Student: What surface does this nanobody cover on its target, a PemK/MazF family toxin from a type II toxin-antitoxin system?

Target sequence: MDQKAARTAATKAFKAGGMPLRKGHHRLGDPKRDDIVWYIDLRAQAAGPSAPLRFEIGCWVAALNHPEPEGGPVDCPLLLDRPVASTTPAEMGEEVGELVGLVGDLDSVAALREALAEGALGRPLVDQSLRTLLDE

Starting nanobody: EVQLVESGGGLVQPGGSLTLSCAASGSFYSILKMAWYRQAPGKKRELVAEIRNDGDTNYMDSVKGRFTISRDNAKNSVYLQMNSLRAEDTAVYYCAARIYGEDGIIERHWGQGTLVTVSS

Computed backbone of the complex, before any changes:
């Protein structure tokens, strides 16, 4: 699957799952209203139209009083990567749907704390303020 | 301790060019992103340009085509080539970095800023 086809399928599936592109990043939630907002970018691991893709996933947490993450996931207090497993546009639609479902269930600090304790998000990078909040 | 040191600011006429530099030093595992922000008097700080560790770049709309961000990984440095400068580009320019430190903690570090004045 070439990179353009992958990105087209992913954008469609993100939008269908409630994560439309907002200022260059797929966003779930509204930082003006919600406790938790998720940002996902689809990024290439190398140059070229056939380079492997990965999801870059960030979680913004209202309780930390951080500004909105203008750089998307990389500016979030929680950051993680997930390699794209899909090899076809149809598989991409399913994979994105599953990812949106996963982060969509994590809509509170309590849910986020539980998911991290269970290892549901693997080993994300976390900033100090979020680590402190989660340890409360 | 991580330090970011900016240089290259100064006074330039409209239509002129400047190159800003920023070097990161100190103890860290890696730099996830380096960026240039600017702040004009009485305005909020705004992202001007950023470059990821994989070389991907983003620019604010008003500087696209005029400014170019680049990096030298060997020197842990980032550069902002500013061409076709306008009066509205006058600001203090800040280097920023998102850094992966020890113990899995990500941090944001800021330089002290370098003044760019575009005036005839």
């Amino acid at each position: 699957m070439d990179q353009k086809a992958a990105r087209t399928a992913a954008t469609k599936a993100f939008k269908a799952g409630g994560m439309p592109l907002r200022k260059g990043h797929h966003r779930l939630g509204d930082p003006k209203r919600d406790d938790i907002v998720w940002y996902i970018d689809l990024r290439a691991q190398a140059a070229g139209p056939s380079a492997p893709l990965r999801f870059e996933i960030g979680c913004w947490v209202a309780a930390l009083n951080h500004p909105e993450p203008e750089g998307g996931p990389v500016d979030c207090p929680l950051l993680l990567d997930r390699p794209v497993a899909s090899t076809t546009p149809a598989e991409m639609g399913e994979e994105v749907g599953e990812l949106v479902g996963l982060v969509g269930d994590l809509d509170s600090v309590a849910a986020l704390r539980e998911a991290l304790a269970e290892g549901a998000l693997g080993r994300p990078l976390v900033d100090q303020s979020l680590r402190t909040l989660l340890d409360e | 301790e991580v330090q970011l040191v900016e240089s290259g600011g100064g006074l330039v006429q409209p239509g002129g060019s400047l190159t800003l530099s920023c070097a990161a030093s100190g103890s860290f595992y890696s730099i996830l992103k380096m960026a240039w922000y600017r702040q004009a008097p009485g305005k909020k700080r705004e992202l001007v340009a950023e470059i990821r560790n994989d070389g991907d770049t983003n620019y604010m709309d008003s500087v696209k085509g005029r400014f170019t961000i680049s990096r030298d990984n060997a020197k842990n440095s980032v550069y902002l080539q500013m061409n076709s400068l306008r009066a509205e580009d006058t600001a203090v320019y800040y280097c920023a970095a998102r850094i992966y430190g020890e113990d899995g903690i990500i941090e944001r570090h800021w330089g002290q800023g370098t003044l760019v004045t575009v005036s005839s």

Tutor: It covers charged strand residues, including target Arg43 and Glu56, a patch from Val74 to Cys76, and a stretch from Leu125 to Arg131. Numbering is sequential along each chain and follows no antibody scheme. All structures and binding effects here are computed, not measured.

Student: Each step mutates the working design, the best nanobody so far. Does D56S favour or disfavour binding?

Tutor: Neither, by prediction, so Asp56 stays. This CDR2 aspartate rests against target Arg43 and forms a salt bridge with it. Serine offers a hydrogen bond instead, which apparently suffices.

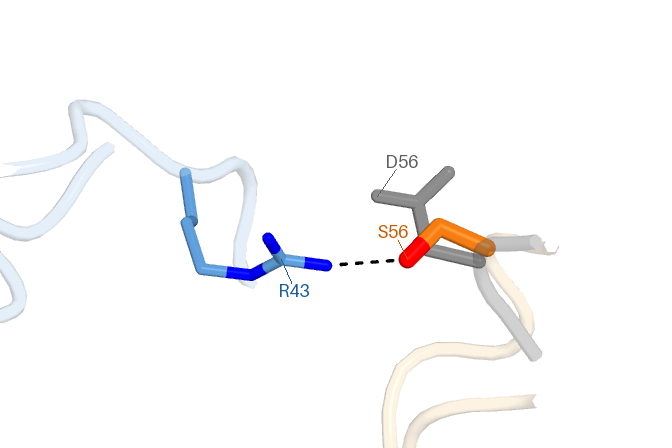
D56S beside target Arg43, with the old side chain gray, the new one orange and target residues blue. In every panel, a dashed line is a polar contact in that particular model; the text goes by what most predictions agree on, which may be fewer bonds.

Student: Any binding benefit from R98K?

Tutor: None; it is a large predicted liability. In CDR3, Arg98 hydrogen-bonds to the backbone of target Val74 and Cys76, while the lysine variant has no reliable placement. Charge alone seems insufficient without arginine's branched array of hydrogen-bond donors.

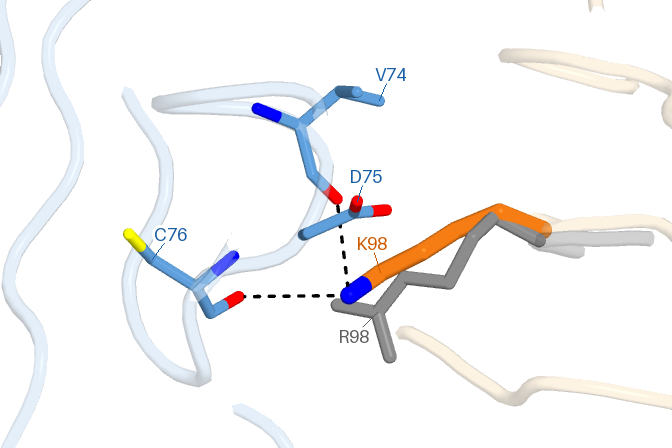
R98K with target Val74, Asp75 and Cys76.

Student: Does R52Q raise, lower or preserve binding?

Tutor: It lowers predicted binding sharply. Arg52 in CDR2 lies against target Arg43 and Val74 and pairs with Glu56, despite the nearby positive charges of Arg43 and Arg54. With glutamine the pose is uncertain, perhaps because a shorter, neutral side chain cannot supply that salt bridge.

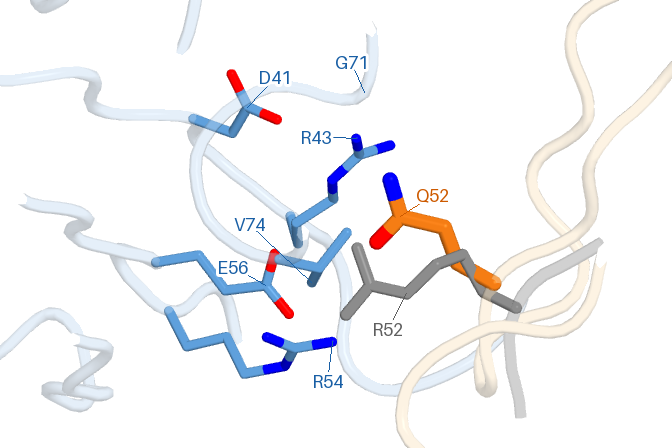
R52Q among target Arg43, Arg54, Glu56 and Val74.

Student: Is R98M favourable?

Tutor: It strongly disfavours binding in the model, leaving no dependable pose. Methionine is long and flexible but cannot donate the side-chain hydrogen bonds that binder Arg98 gives the target backbone.

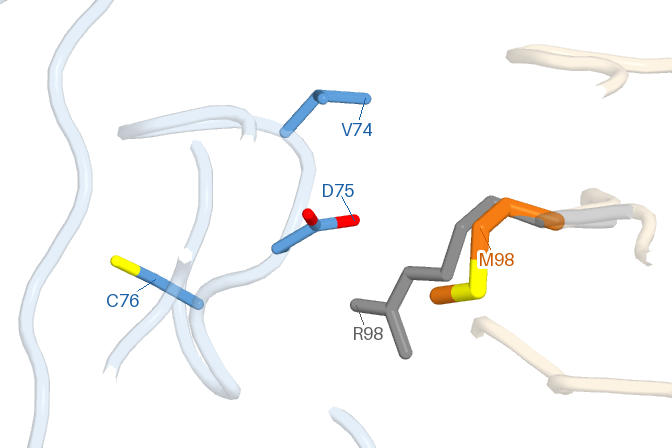
R98M laid onto the earlier design's pose, near target Val74, Asp75 and Cys76.

Student: Is anything gained from R52Y?

Tutor: No, predicted binding is far worse, and the complex is poorly defined. Tyrosine offers bulk but, like glutamine, no positive charge for target Glu56, which may explain both losses.

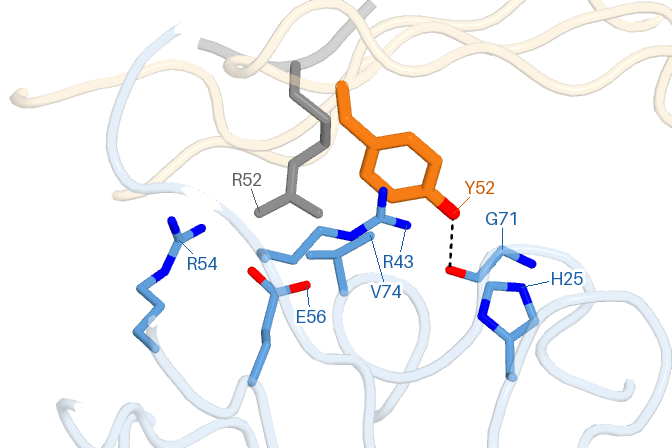
R52Y with target Arg43, Arg54, Glu56 and Val74.

Student: What does I106R do to binding?

Tutor: It lowers it, the model predicts. Ile106 in CDR3 nestles against target Leu125, Val126 and Asp127, with a backbone-to-backbone hydrogen bond to Val126. The variant cannot be placed confidently; a long, charged side chain probably suits this partly nonpolar spot poorly.

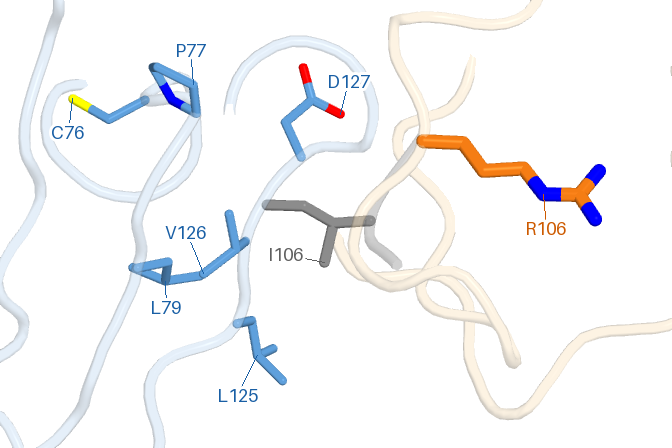
I106R near target Leu79, Leu125, Val126 and Asp127.

Student: Does R98Y/I105V/R108K favour binding or disfavour it?

Tutor: It heavily disfavours predicted binding. In CDR3, Ile105 touches target Asp127, Gln128 and Arg131, and Arg108 forms a salt bridge with target Asp75. No trustworthy pose shows what replaces these contacts. Losing binder Arg98 could be enough, but the mutations aren't separated.

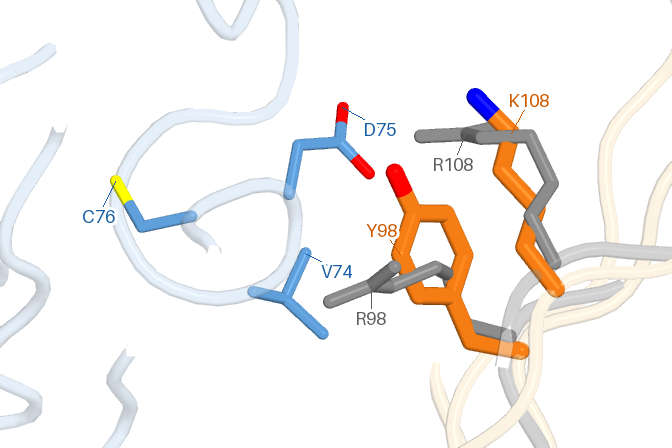
R98Y and R108K laid onto the earlier design's pose, beside target Val74, Asp75 and Cys76.

Student: Any benefit from I106H?

Tutor: None; the computed loss is large, and the binding geometry is unresolved. Histidine's polar ring may be a poor substitute for isoleucine's hydrocarbon against target Leu125, echoing the arginine result.

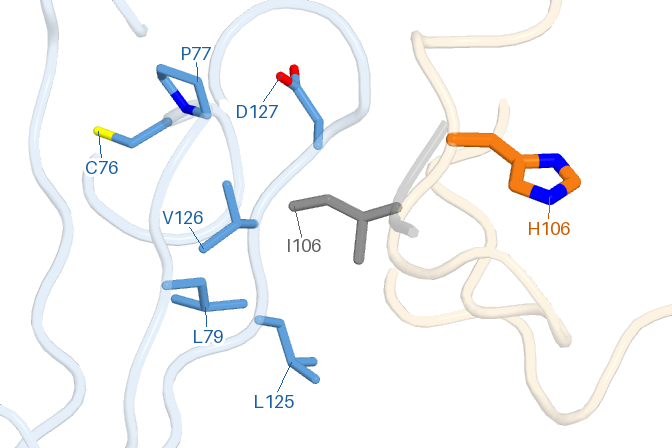
I106H with target Leu79, Leu125, Val126 and Asp127.

Student: Which way does R98K/I99V/R108K move binding?

Tutor: Far down, in the prediction, with no settled pose. Binder Ile99 has no steady target contact to lose, whereas both arginines engage the target's Val74 to Cys76 patch. R98K is damaging alone and could account for this. The starting nanobody remains the working design.

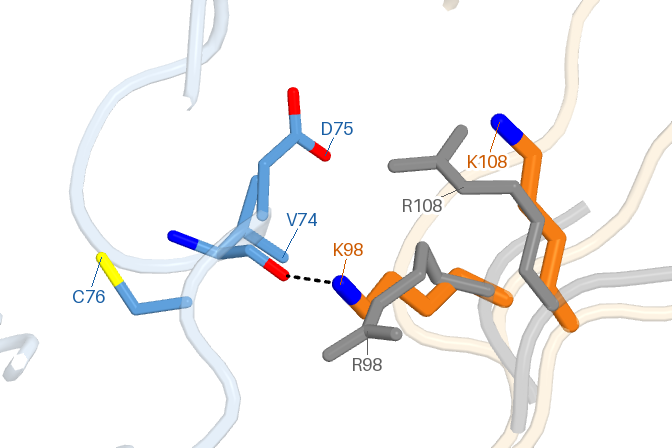
R98K and R108K near target Val74, Asp75 and Cys76.

Student: Is R108W favourable or unfavourable?

Tutor: It favours predicted binding and enters the working design. The salt bridge to target Asp75 gives way to a glancing touch from tryptophan, so the contacts don't explain the gain.

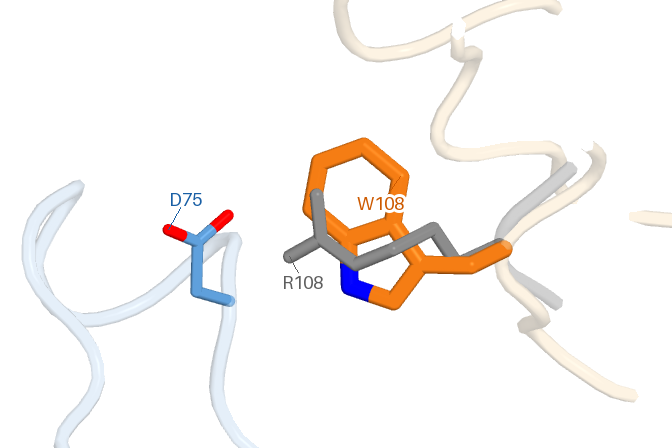
R108W beside target Asp75.

Student: Any benefit from N53D/I106L/W108R?

Tutor: Yes, a predicted benefit, and all three carry forward. In CDR2, Asn53 has no steady contact, while Asp53 grazes the oppositely charged target Arg54. Binder Leu106 keeps the backbone bond to target Val126, still meets Leu125 and Asp127, and also reaches Leu79, plausibly a better hydrophobic fit. Binder Arg108 regains its salt bridge, and Arg98 now leans on target Val74. No single mutation can take the credit.

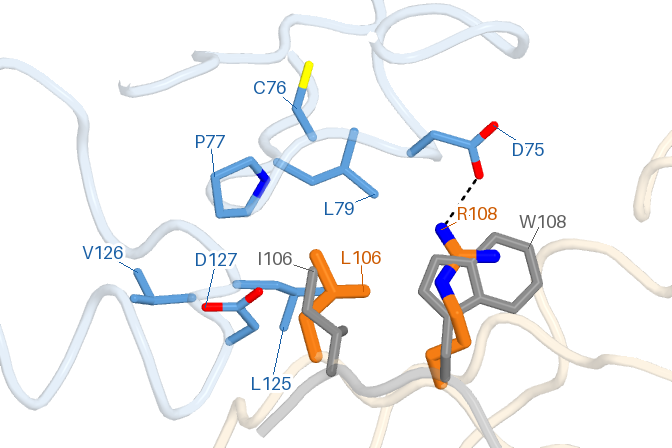
I106L and W108R with target Asp75, Leu79, Leu125, Val126 and Asp127.

Student: In this background, does R108W raise, lower or preserve binding?

Tutor: It roughly preserves predicted binding, so Arg108 stays. Tryptophan lies against target Asp75, and that packing may offset the lost salt bridge. A mutation's value can depend on the sequence around it.

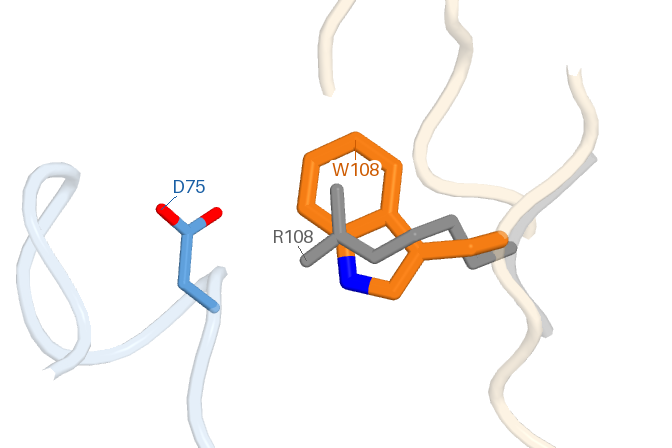
R108W and target Asp75.

Student: Does I99V/I105P/R108K favour binding?

Tutor: It disfavours modelled binding. Binder position 99 still lacks a steady contact. Ile105 by now only brushes target Val126, Gln128 and Arg131, and proline retains just the touch on Val126. Binder Lys108 loses hold of target Asp75. That loss or proline's backbone constraint might be responsible.

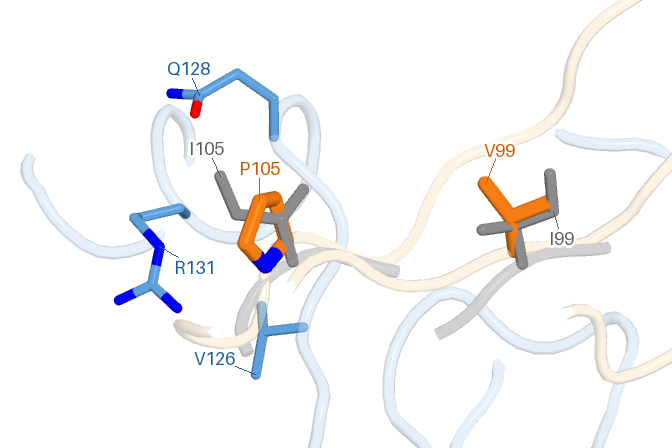
I105P and I99V with target Val126, Gln128 and Arg131.

Student: Does L32F bring any benefit?

Tutor: No, it is a predicted liability. Leu32 in CDR1 sits against target Val74, and phenylalanine reaches target Leu79 and Leu125 as well. The added contacts don't explain the loss, though the ring might crowd its neighbours.

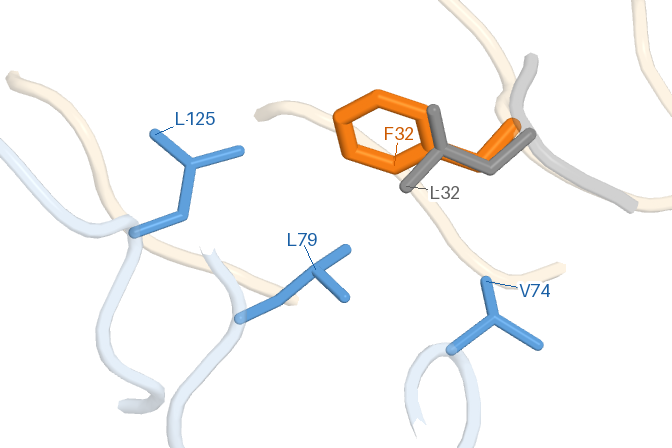
L32F among target Val74, Leu79 and Leu125.

Student: How does R98D/G104W/R108H affect binding?

Tutor: It greatly lowers computed binding, and no convincing pose emerges. It replaces both arginines facing the target's Val74 to Cys76 patch and could put negative charge near Asp75. It also adds bulk at binder Gly104, whose backbone bonds to that of target Val126. Any of these may contribute.

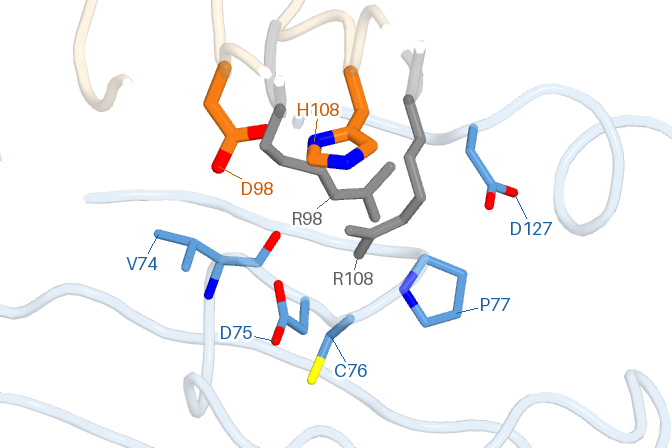
R98D and R108H near target Val74, Asp75 and Cys76.

Student: Does Y100D favour or disfavour binding?

Tutor: It favours binding in the prediction and is kept. Both tyrosine and aspartate at this CDR3 position contact target Leu125, but binder Asp103 and Gly104 gain backbone hydrogen bonds to target Arg131. The smaller residue may let the loop settle differently.

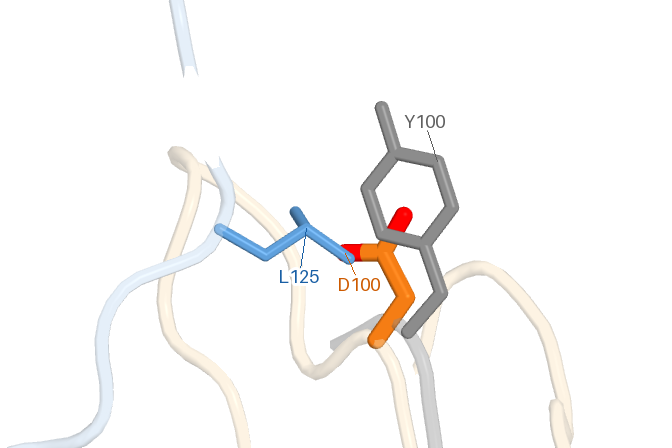
Y100D beside target Leu125.

Student: Which design ranks best overall?

Tutor: The one carrying N53D/Y100D/I106L. Its predicted binding is far better than the start's, and its interface is confidently modelled.

Its sequence: EVQLVESGGGLVQPGGSLTLSCAASGSFYSILKMAWYRQAPGKKRELVAEIRDDGDTNYMDSVKGRFTISRDNAKNSVYLQMNSLRAEDTAVYYCAARIDGEDGILERHWGQGTLVTVSS

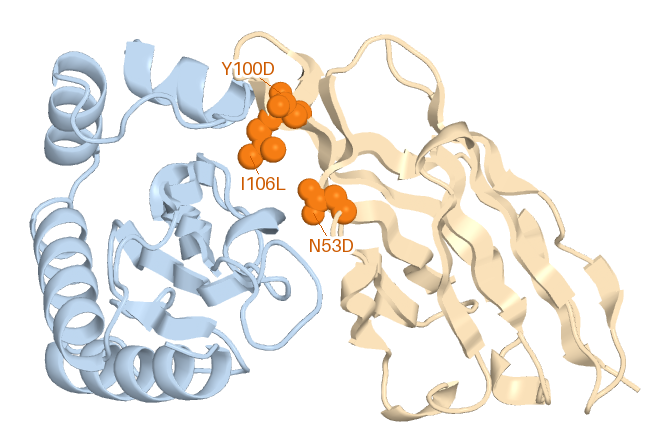
The final complex, target pale blue and binder pale orange, with side chains that differ from the start as orange spheres.

Student: So what does this target want from a binder?

Tutor: The predictions favour two binder arginines: Arg98 for the backbone of target Val74 and Cys76, and Arg52 for target Glu56. They also favour an aliphatic residue at binder 106, with CDR3 backbone bonds to target Val126 and Arg131, and aspartate over tyrosine at binder 100.

Around these, binder Leu32 and Lys33 cover target Val74, Lys33 and Arg108 pair with target Asp75, and Asp54 and Asp56 pair with target Arg43. The binder tolerates serine at 56 and tryptophan at 108. The predictions argue against replacing Arg52 or Arg98, placing arginine or histidine at 106, or enlarging Leu32 to phenylalanine.